Tuning an antibody Fv against an acyl-CoA thioesterase

The target was an acyl-CoA thioesterase from Bacteroidota, possibly a single domain of it, and the binder was an antibody Fv.

Target sequence: MDSITTQTRVIFPCDLNNHETLFGGKALMWMDEVAYITVLRYLNHNAVTIAVNKLNYANPVKAGDIIEISGIVTNVGSVKITVHVEIQREEMETGGKSKAIEADFVFAPIDENHKPVRVPAEKI

Starting Fv: VH: QVQLQQPGTELVNPGASLKMSCKTSGYNFTTNYMHWVKQTPGQGLEWIGAIQPALGRTSYSQKFKGKATLTTDTSSSTAYMQLSSLTSEDSAVYYCARGRRDLIDYWGQGTSVTVSS VL: QIVLTQSPSSLAVSVGEKVTLSCKSSQSLLESLVGDYGLAWYQQKSGRSPKLLLHWASDRVSGVPDRFTGSGSGTDFTLTISSVKAEDLAVYYCQQYLDESPTFGGGTKLEIK

This is the structural model for those sequences.
């Protein structure tokens, strides 16, 4: 698939929200970073996140889990690019795999003055 | 270069279902949505829905929920629309079309569907 | 749902005449991110599929003759053909794409006398 970015992480106790599961804000930060890299590689042009849509926390993520965060371009419009980001978890003790979190990250290209511009025609 | 190939005509009986194809070439099938549009004689264009081939994610206009079902086969770069419980009101030309730049830019030639008595 | 109303429903003109087609929206089509309007114009000749002429209200698609110009803002938009040719016989549709659920105007049929 074109324009896929993947990161792999192990979850440590310091990543949890006090006791048991991955802090939602940290997960979102990592997802946004993967989405951003995906867009930068697609565009060769700077961009900014303007929205996060369809966020779904399907399964909790716990210490010792291995996660894979992947981003793929799913829509290229004239002013917006959508990257679908998923977190897959792998339970350390069982090897069981499941989709933990997903969302759509929407980006707009920006110029050197940080003003939104249209997607370059050659990228469409 | 971009091509969306649809069968030309379909004759079907009332109450039946019809699954029509849209075979694509000349672009990356999975990076954008495939749209479906209905055009009845003497009337305008009606958006039916869209599907994102990489995800299988669909959206439908309210009028066509329960009537149309959109699917894809990414290995053959082909989109499908199934219409159920056909009536004479479903007789129309149905277009598949690629959505890029937040708009529809390439259209198939259309499938003319006639629901006979 | 954004409703587009086109007028006139049909008109007939002679080759060389100027033609102006109207498309009115039930709400503003402003895409505030870039300050432009999410409106497209299509030409459909009899027996053929629609062909995109303009997008963002005024931007011509490559290969579209410069006699086709688009203008307008807010809720009111026009397509102008500065000097009509016989080959311009068609129905012209506007379409909004401000969100992921596009809608179309009812069309204007252009006939050549």
């Amino acid at each position: 698939m074109d324009s896929i970015t993947t990161q792999t992480r192990v979850i440590f106790p310091c990543d949890l929200n006090n006791h048991e599961t991955l802090f939602g804000g940290k997960a979102l930060m990592w997802m946004d970073e993967v989405a951003y890299i995906t867009v930068l590689r697609y565009l060769n042009h700077n961009a900014v996140t303007i929205a996060v849509n369809k966020l779904n926390y399907a399964n909790p993520v716990k210490a010792g889990d291995i996660i894979e965060i992947s981003g793929i371009v799913t829509n290229v419009g004239s002013v917006k690019i959508t990257v679908h980001v998923e977190i897959q978890r792998e339970e350390m003790e069982t090897g069981g795999k499941s989709k933990a979190i997903e969302a759509d990250f929407v980006f707009a290209p920006i110029d050197e003055n940080h003003k939104p511009v249209r997607v370059p025609a050659e990228k469409i | 270069q971009v091509q969306l190939q649809q069968p030309g005509t379909e004759l079907v009986n009332p109450g039946a279902s019809l699954k029509m194809s849209c075979k694509t070439s000349g672009y990356n099938f999975t990076t954008n949505y495939m749209h479906w549009v209905k055009q009845t004689p003497g009337q305008g264009l009606e958006w039916i829905g869209a599907i994102q081939p990489a995800l299988g994610r669909t959206s439908y206009s309210q009028k066509f929920k329960g009537k149309a079902t959109l699917t894809t086969d990414t290995s053959s770069s082909t989109a499908y629309m199934q219409l159920s419980s056909l009536t004479s009101e479903d007789s129309a030309v149905y277009y598949c079309a690629r959505g890029r730049r937040d708009l529809i830019d390439y259209w198939g030639q259309g499938t003319s569907v006639t629901v006979s008595s | 749902q954004i409703v587009l109303t086109q007028s006139p429903s049909s008109l007939a003109v002679s080759v060389g005449e100027k033609v102006t087609l109207s498309c009115k929206s039930s709400q503003s089509l402003l895409e505030s991110l870039v300050g432009d309007y999410g409106l497209a114009w299509y030409q459909q000749k009899s027996g053929r599929s629609p062909k995109l002429l303009l997008h963002w209200a005024s931007d011509r698609v490559s290969g579209v003759p410069d006699r086709f110009t688009g203008s307008g803002s807010g809720t009111d938009f026009t397509l102008t053909i500065s000097s009509v040719k016989a080959e311009d016989l068609a129905v012209y549709y506007c379409q909004q794409y401000l969100d992921e659920s596009p809608t179309f105007g009812g069309g204007t049929k252009l006939e050549i006398k």

The site comprised a strand and loop running from Ile72 to Lys80, nearby residues such as His84 and Asp104, and the C-terminal stretch from Pro116 to Ile124. Target residues carry no prefix, while H: and L: mark the binder's heavy and light chains, each numbered sequentially. All structures and effects on binding described here were computed, and none was measured in a laboratory. Each trial mutated the best design so far, the incumbent, and was compared with it.

Trial 1 changed H:asparagine 32 to arginine, and predicted affinity was far lower. The asparagine, in CDR-H1, had only grazed Thr74. The mutant could not be placed reliably on the target, so no contacts explained the drop.

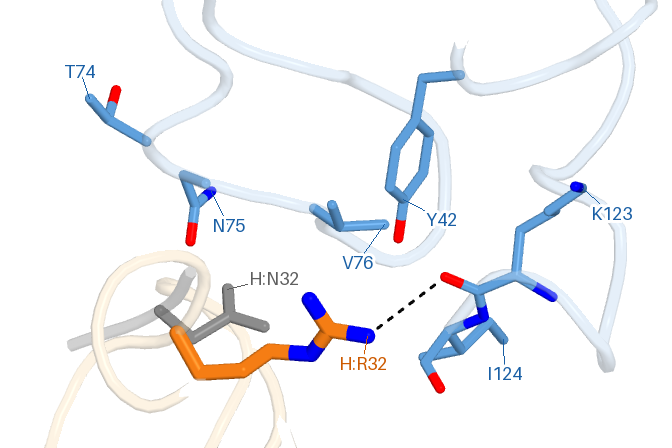
H:asparagine 32 (gray) to arginine (orange), with target residues including Thr74 and Asn75 in blue. Only one of the repeated predictions is pictured each time, with dashes for its possible hydrogen bonds; the discussion ignores those that don't recur across predictions.

Trial 2 combined H:arginine 101 to asparagine with H:aspartate 105 to proline, both in CDR-H3. It came out far ahead in the prediction and became the incumbent. H:Asn101 kept the backbone hydrogen bond to Val76 but gave up the arginine's packing against Ser78 and Ile124. H:Pro105 rested on Ile124, a nonpolar pairing where the aspartate had made no lasting contact. H:Thr31 also gained a backbone bond to Asn75, and H:Arg98 a salt bridge to Glu122. Neither mutation could be credited alone.

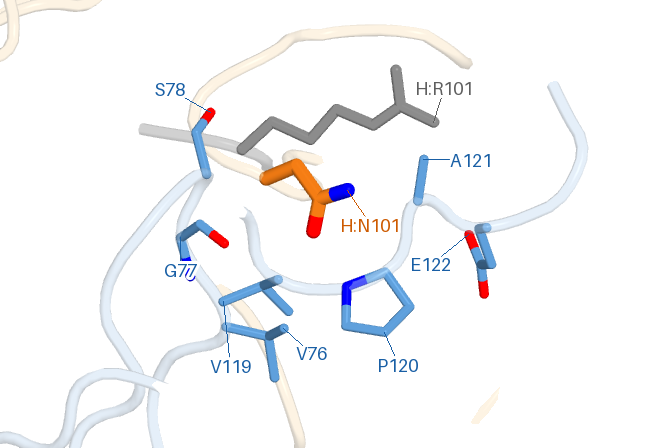
H:arginine 101 to asparagine, with Val76, Gly77 and Ser78.

Trial 3 repeated H:asparagine 32 to arginine on the new incumbent, and predicted affinity was lower. By now the asparagine hydrogen-bonded to Asn75 and the Val76 backbone. Arginine reached Tyr42 and the Lys123 backbone instead, suggesting it was too long to hold the strand.

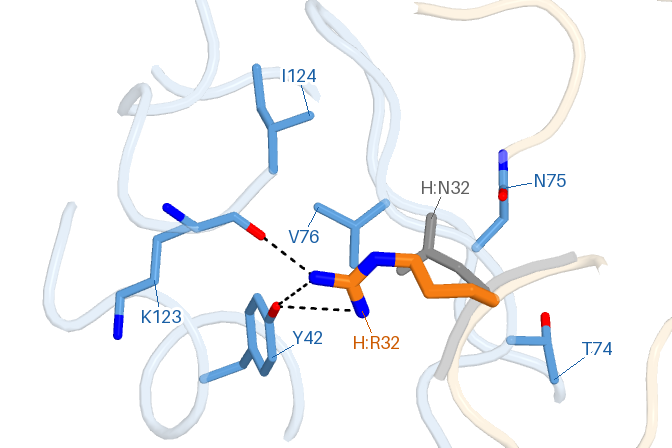
H:asparagine 32 to arginine, with Tyr42, Val76 and Lys123.

Trial 4, H:tyrosine 106 to glutamine with L:valine 34 to isoleucine, came out behind in the prediction. The tyrosine's bond to the Lys123 backbone vanished, and L:Ile34 kept Val79 but lost Pro116 and Val117 as the binder shifted. Either loss could have mattered.

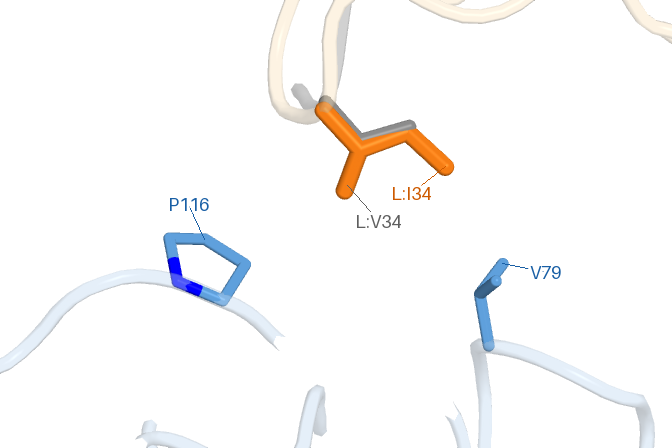
L:valine 34 to isoleucine near Val79 and Pro116, with the old binder overlaid on the new pose.

In trial 5, L:aspartate 36 to glutamate lowered predicted affinity. Both acids formed a salt bridge from CDR-L1 to Arg118. L:Val61 lost contact with Ile124, but the local contacts offered no clear explanation.

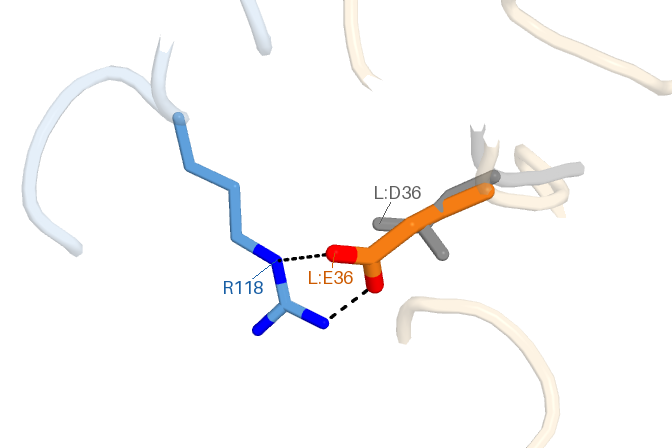
L:aspartate 36 to glutamate, with Arg118.

Trial 6 paired H:threonine 31 to alanine with L:leucine 33 to glycine and fell far behind in the prediction. H:Ala31 retained the backbone bond to Asn75 but lost Tyr42. Glycine surrendered the leucine's contacts with Val79, Lys80 and Pro116, and the binder moved. Lost nonpolar packing was a likely cause.

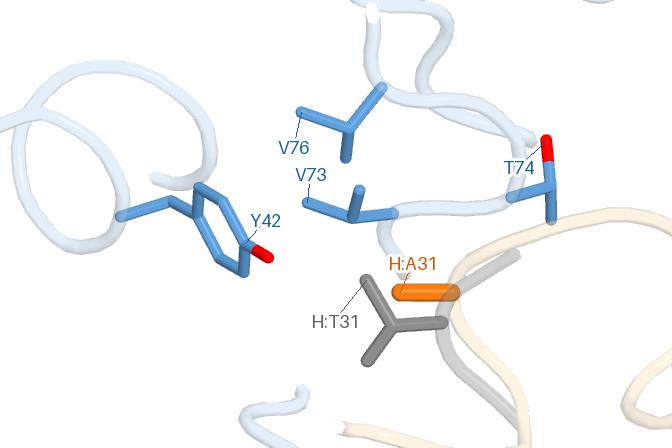
H:threonine 31 to alanine, with Tyr42 and Val73.

Trial 7 changed H:asparagine 101 to glutamine and L:aspartate 36 to glutamate, giving lower predicted affinity. The Arg118 bridge survived, but H:Gln101 lost the backbone bond to Val76 and merely brushed Asn75 and Lys80. Since L:Glu36 was unfavorable alone, the glutamine's share was uncertain.

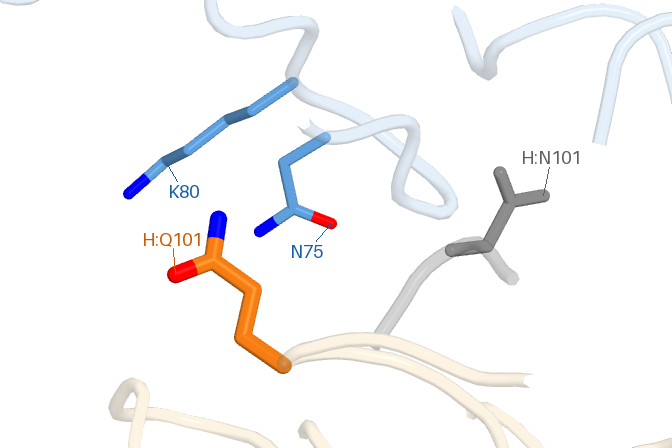
H:asparagine 101 to glutamine, overlaid near Asn75 and Lys80.

Trial 8, L:aspartate 36 to serine with L:serine 62 to asparagine, came out behind in the prediction. Neutral L:Ser36 could not form the Arg118 salt bridge, L:Asn62 lost a faint touch on Ile124, and the pose changed. The missing charge was a plausible cause, though it was not isolated.

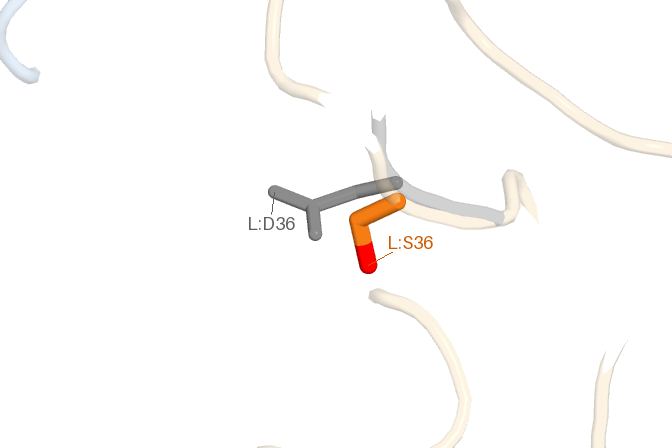
L:aspartate 36 to serine, overlaid, with no target residue near enough to draw.

In trial 9, L:valine 34 to tryptophan gave lower predicted affinity. The large ring kept Val79 and Pro116 and traded Val117 for Ala108, while the binder shifted and H:Arg98 lost Glu122. This nonpolar patch apparently suited a compact side chain.

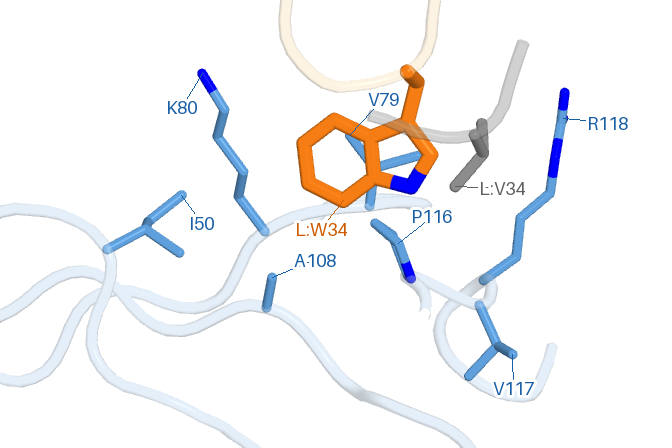
L:valine 34 to tryptophan, with Val79, Ala108, Pro116 and Val117.

Trial 10 changed H:asparagine 101 to glutamine and returned H:proline 105 to aspartate. Predicted affinity was lower. In an altered pose, H:Gln101 exchanged the Val76 bond for bonds to Asn75 and the backbone from Ser78 to Lys80, while H:Asp105 let go of Ile124. The new hydrogen bonds seemingly did not repay what was lost.

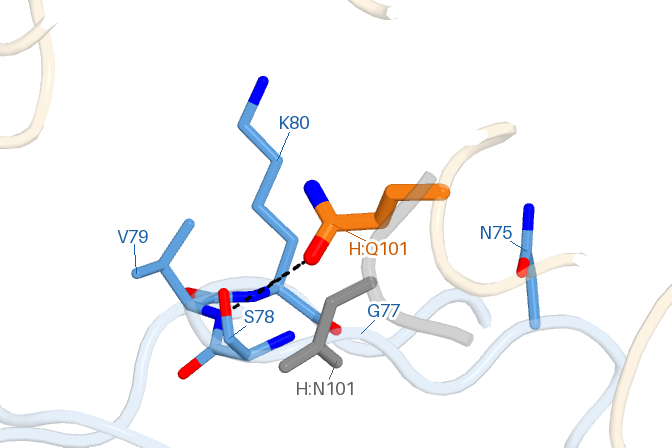
H:asparagine 101 to glutamine, overlaid near Asn75, Ser78, Val79 and Lys80.

Trial 11, H:arginine 57 to histidine with H:arginine 98 to lysine, came out far behind in the prediction. Their respective salt bridges to Asp104 and Glu122 disappeared, along with CDR-H1 bonds to the strand's backbone. Histidine is shorter and mostly neutral, and lysine lacks arginine's broad hydrogen-bonding tip, which may explain why neither held its partner.

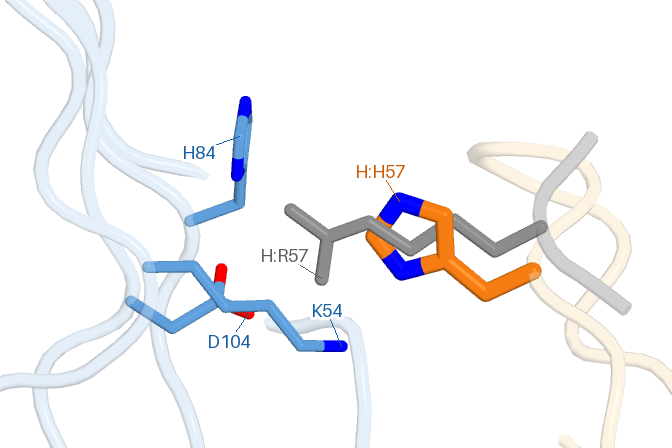
H:arginine 57 to histidine, with Lys54, His84 and Asp104.

Trial 12 combined H:arginine 100 to glycine with L:aspartate 36 to glutamate. Predicted affinity was higher, and both mutations were carried forward. Glycine gave up the arginine's hydrogen bond to Tyr42 and salt bridge to Glu122, leaving only glancing contacts. Around it, H:Arg98 switched from Glu122 to the Ile124 backbone, and H:Asn101 from Val76 to Asn75. L:Glu36 now lay against Arg118 as well as bridging to it. Because glutamate alone had been unfavorable in trial 5, the gain depended on the glycine, which perhaps let CDR-H3 settle differently.

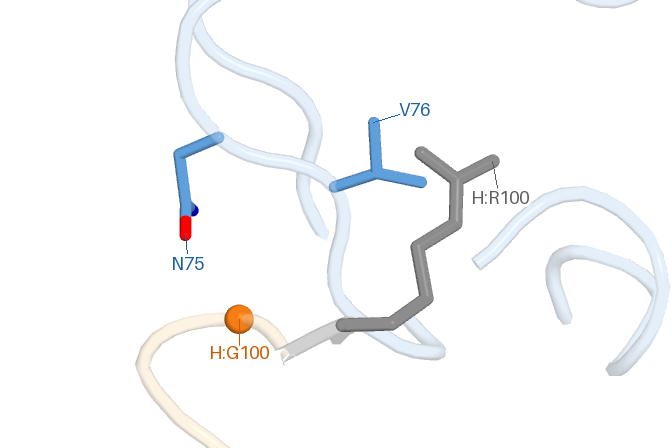
H:arginine 100 to glycine, overlaid near Asn75 and Val76.

Trial 13, L:histidine 55 to valine, came out ahead in the prediction and became the incumbent. This framework position exchanged a marginal contact with Ser78 for one with Ala121, so the effect was probably indirect. H:Asp102 gained packing against Ser78, and L:Glu31 and L:Leu33 against Val79, although L:Trp56 lost a hydrogen bond to Ser78.

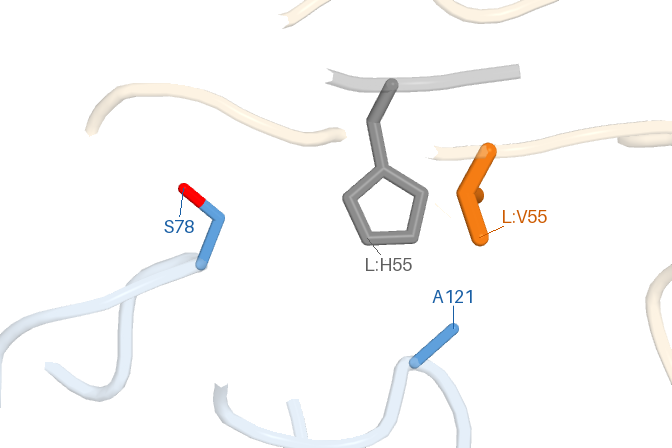
L:histidine 55 to valine, with Ser78 and Ala121.

Trial 14 changed H:leucine 103 to glutamine and H:tyrosine 106 to arginine, and predicted affinity was lower. The leucine had leaned on Ile124, whereas glutamine only skimmed Ser78. Arginine lost the tyrosine's light C-terminal contacts, and H:Pro105 also left Ile124. More polar replacements probably suited that hydrophobic residue poorly.

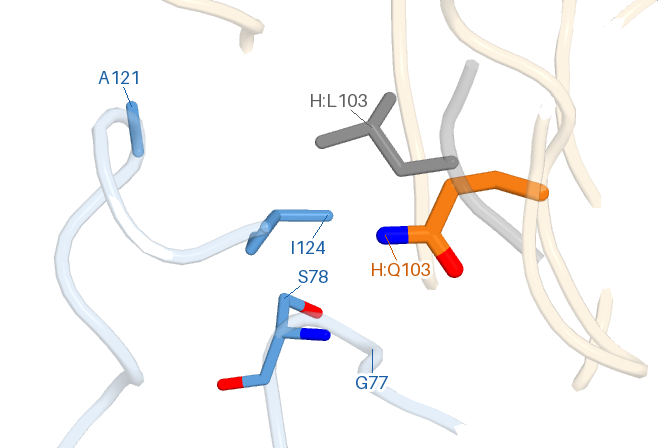
H:leucine 103 to glutamine, with Ser78 and Ile124.

In trial 15, H:glutamine 52 to glutamate came out behind in the prediction. This CDR-H2 glutamine had sat against Thr74 and hydrogen-bonded to its backbone, while glutamate hardly reached it. The two are similar in shape, so the likely fault was losing the amide's hydrogen-bond donor.

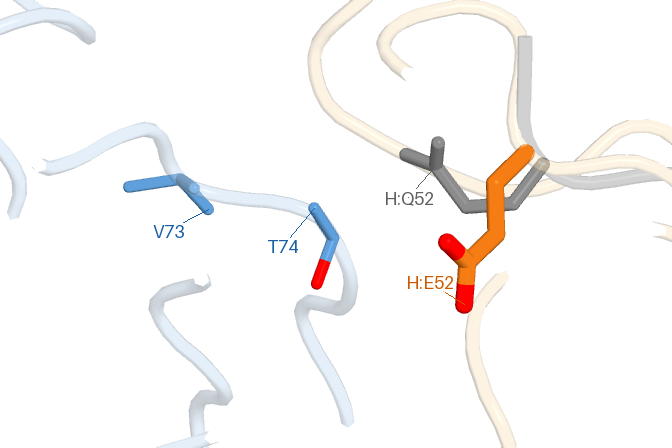
H:glutamine 52 to glutamate, with Val73 and Thr74.

Trial 16, H:threonine 31 to serine, left predicted affinity essentially unchanged, and the incumbent stayed. Serine lost Tyr42 but kept Val73 and the backbone bond to Asn75, suggesting that threonine's methyl group contributed little.

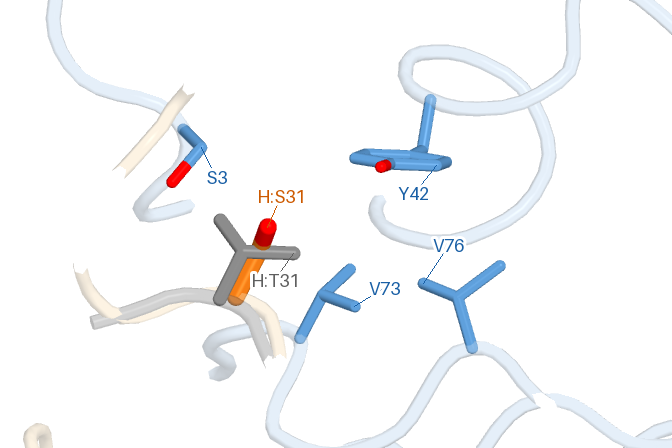
H:threonine 31 to serine, with Tyr42 and Val73.

Trial 17 changed H:leucine 55 to tryptophan, and predicted affinity was far lower. Leucine had nestled against both Thr74 and His84, but tryptophan kept only His84. Its ring was probably too bulky to fit the same way.

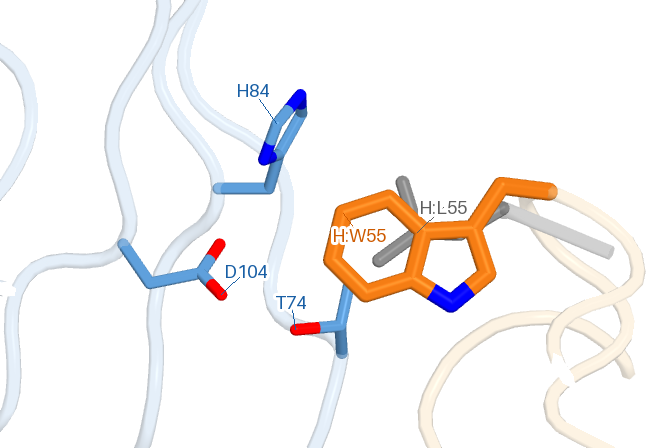
H:leucine 55 to tryptophan, with Thr74, His84 and Asp104.

The best design was the incumbent from trial 13, carrying H:Gly100, H:Asn101, H:Pro105, L:Glu36 and L:Val55. It came out far ahead of the start in the prediction, with a confidently modelled interface.

Final Fv: VH: QVQLQQPGTELVNPGASLKMSCKTSGYNFTTNYMHWVKQTPGQGLEWIGAIQPALGRTSYSQKFKGKATLTTDTSSSTAYMQLSSLTSEDSAVYYCARGGNDLIPYWGQGTSVTVSS VL: QIVLTQSPSSLAVSVGEKVTLSCKSSQSLLESLVGEYGLAWYQQKSGRSPKLLLVWASDRVSGVPDRFTGSGSGTDFTLTISSVKAEDLAVYYCQQYLDESPTFGGGTKLEIK

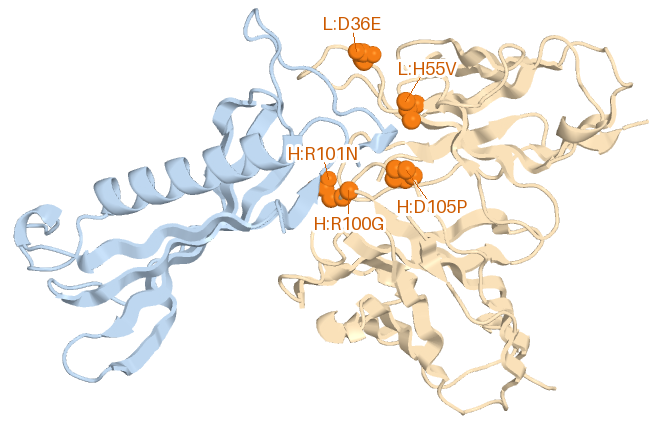
The final complex, with the target pale blue, the binder pale orange and side chains that differ from the start as orange spheres.

The predictions favored a binder that held the target's strand through hydrogen bonds, using the amides of H:Asn32 and H:Gln52 and the backbones of H:Thr31 (or serine) and H:Asn101, with H:Asp102 on nearby Ser78. They favored modest nonpolar side chains elsewhere: H:Leu55 against Thr74 and His84, H:Leu103 and H:Pro105 against Ile124, and L:Leu33 and L:Val34 against Val79 and Pro116. Matched charges completed the interface, with H:Arg57 facing Asp104, and L:Glu36 and L:Asp59 facing Arg118 alongside L:Trp56.

The predictions also preferred smaller residues at H:100 and L:55, despite their scant direct contact. They disfavored arginine at H:32, glutamate at H:52, tryptophan at H:55 or L:34, and combinations that stripped the nonpolar patches or left Asp104 or Arg118 short of a charged partner.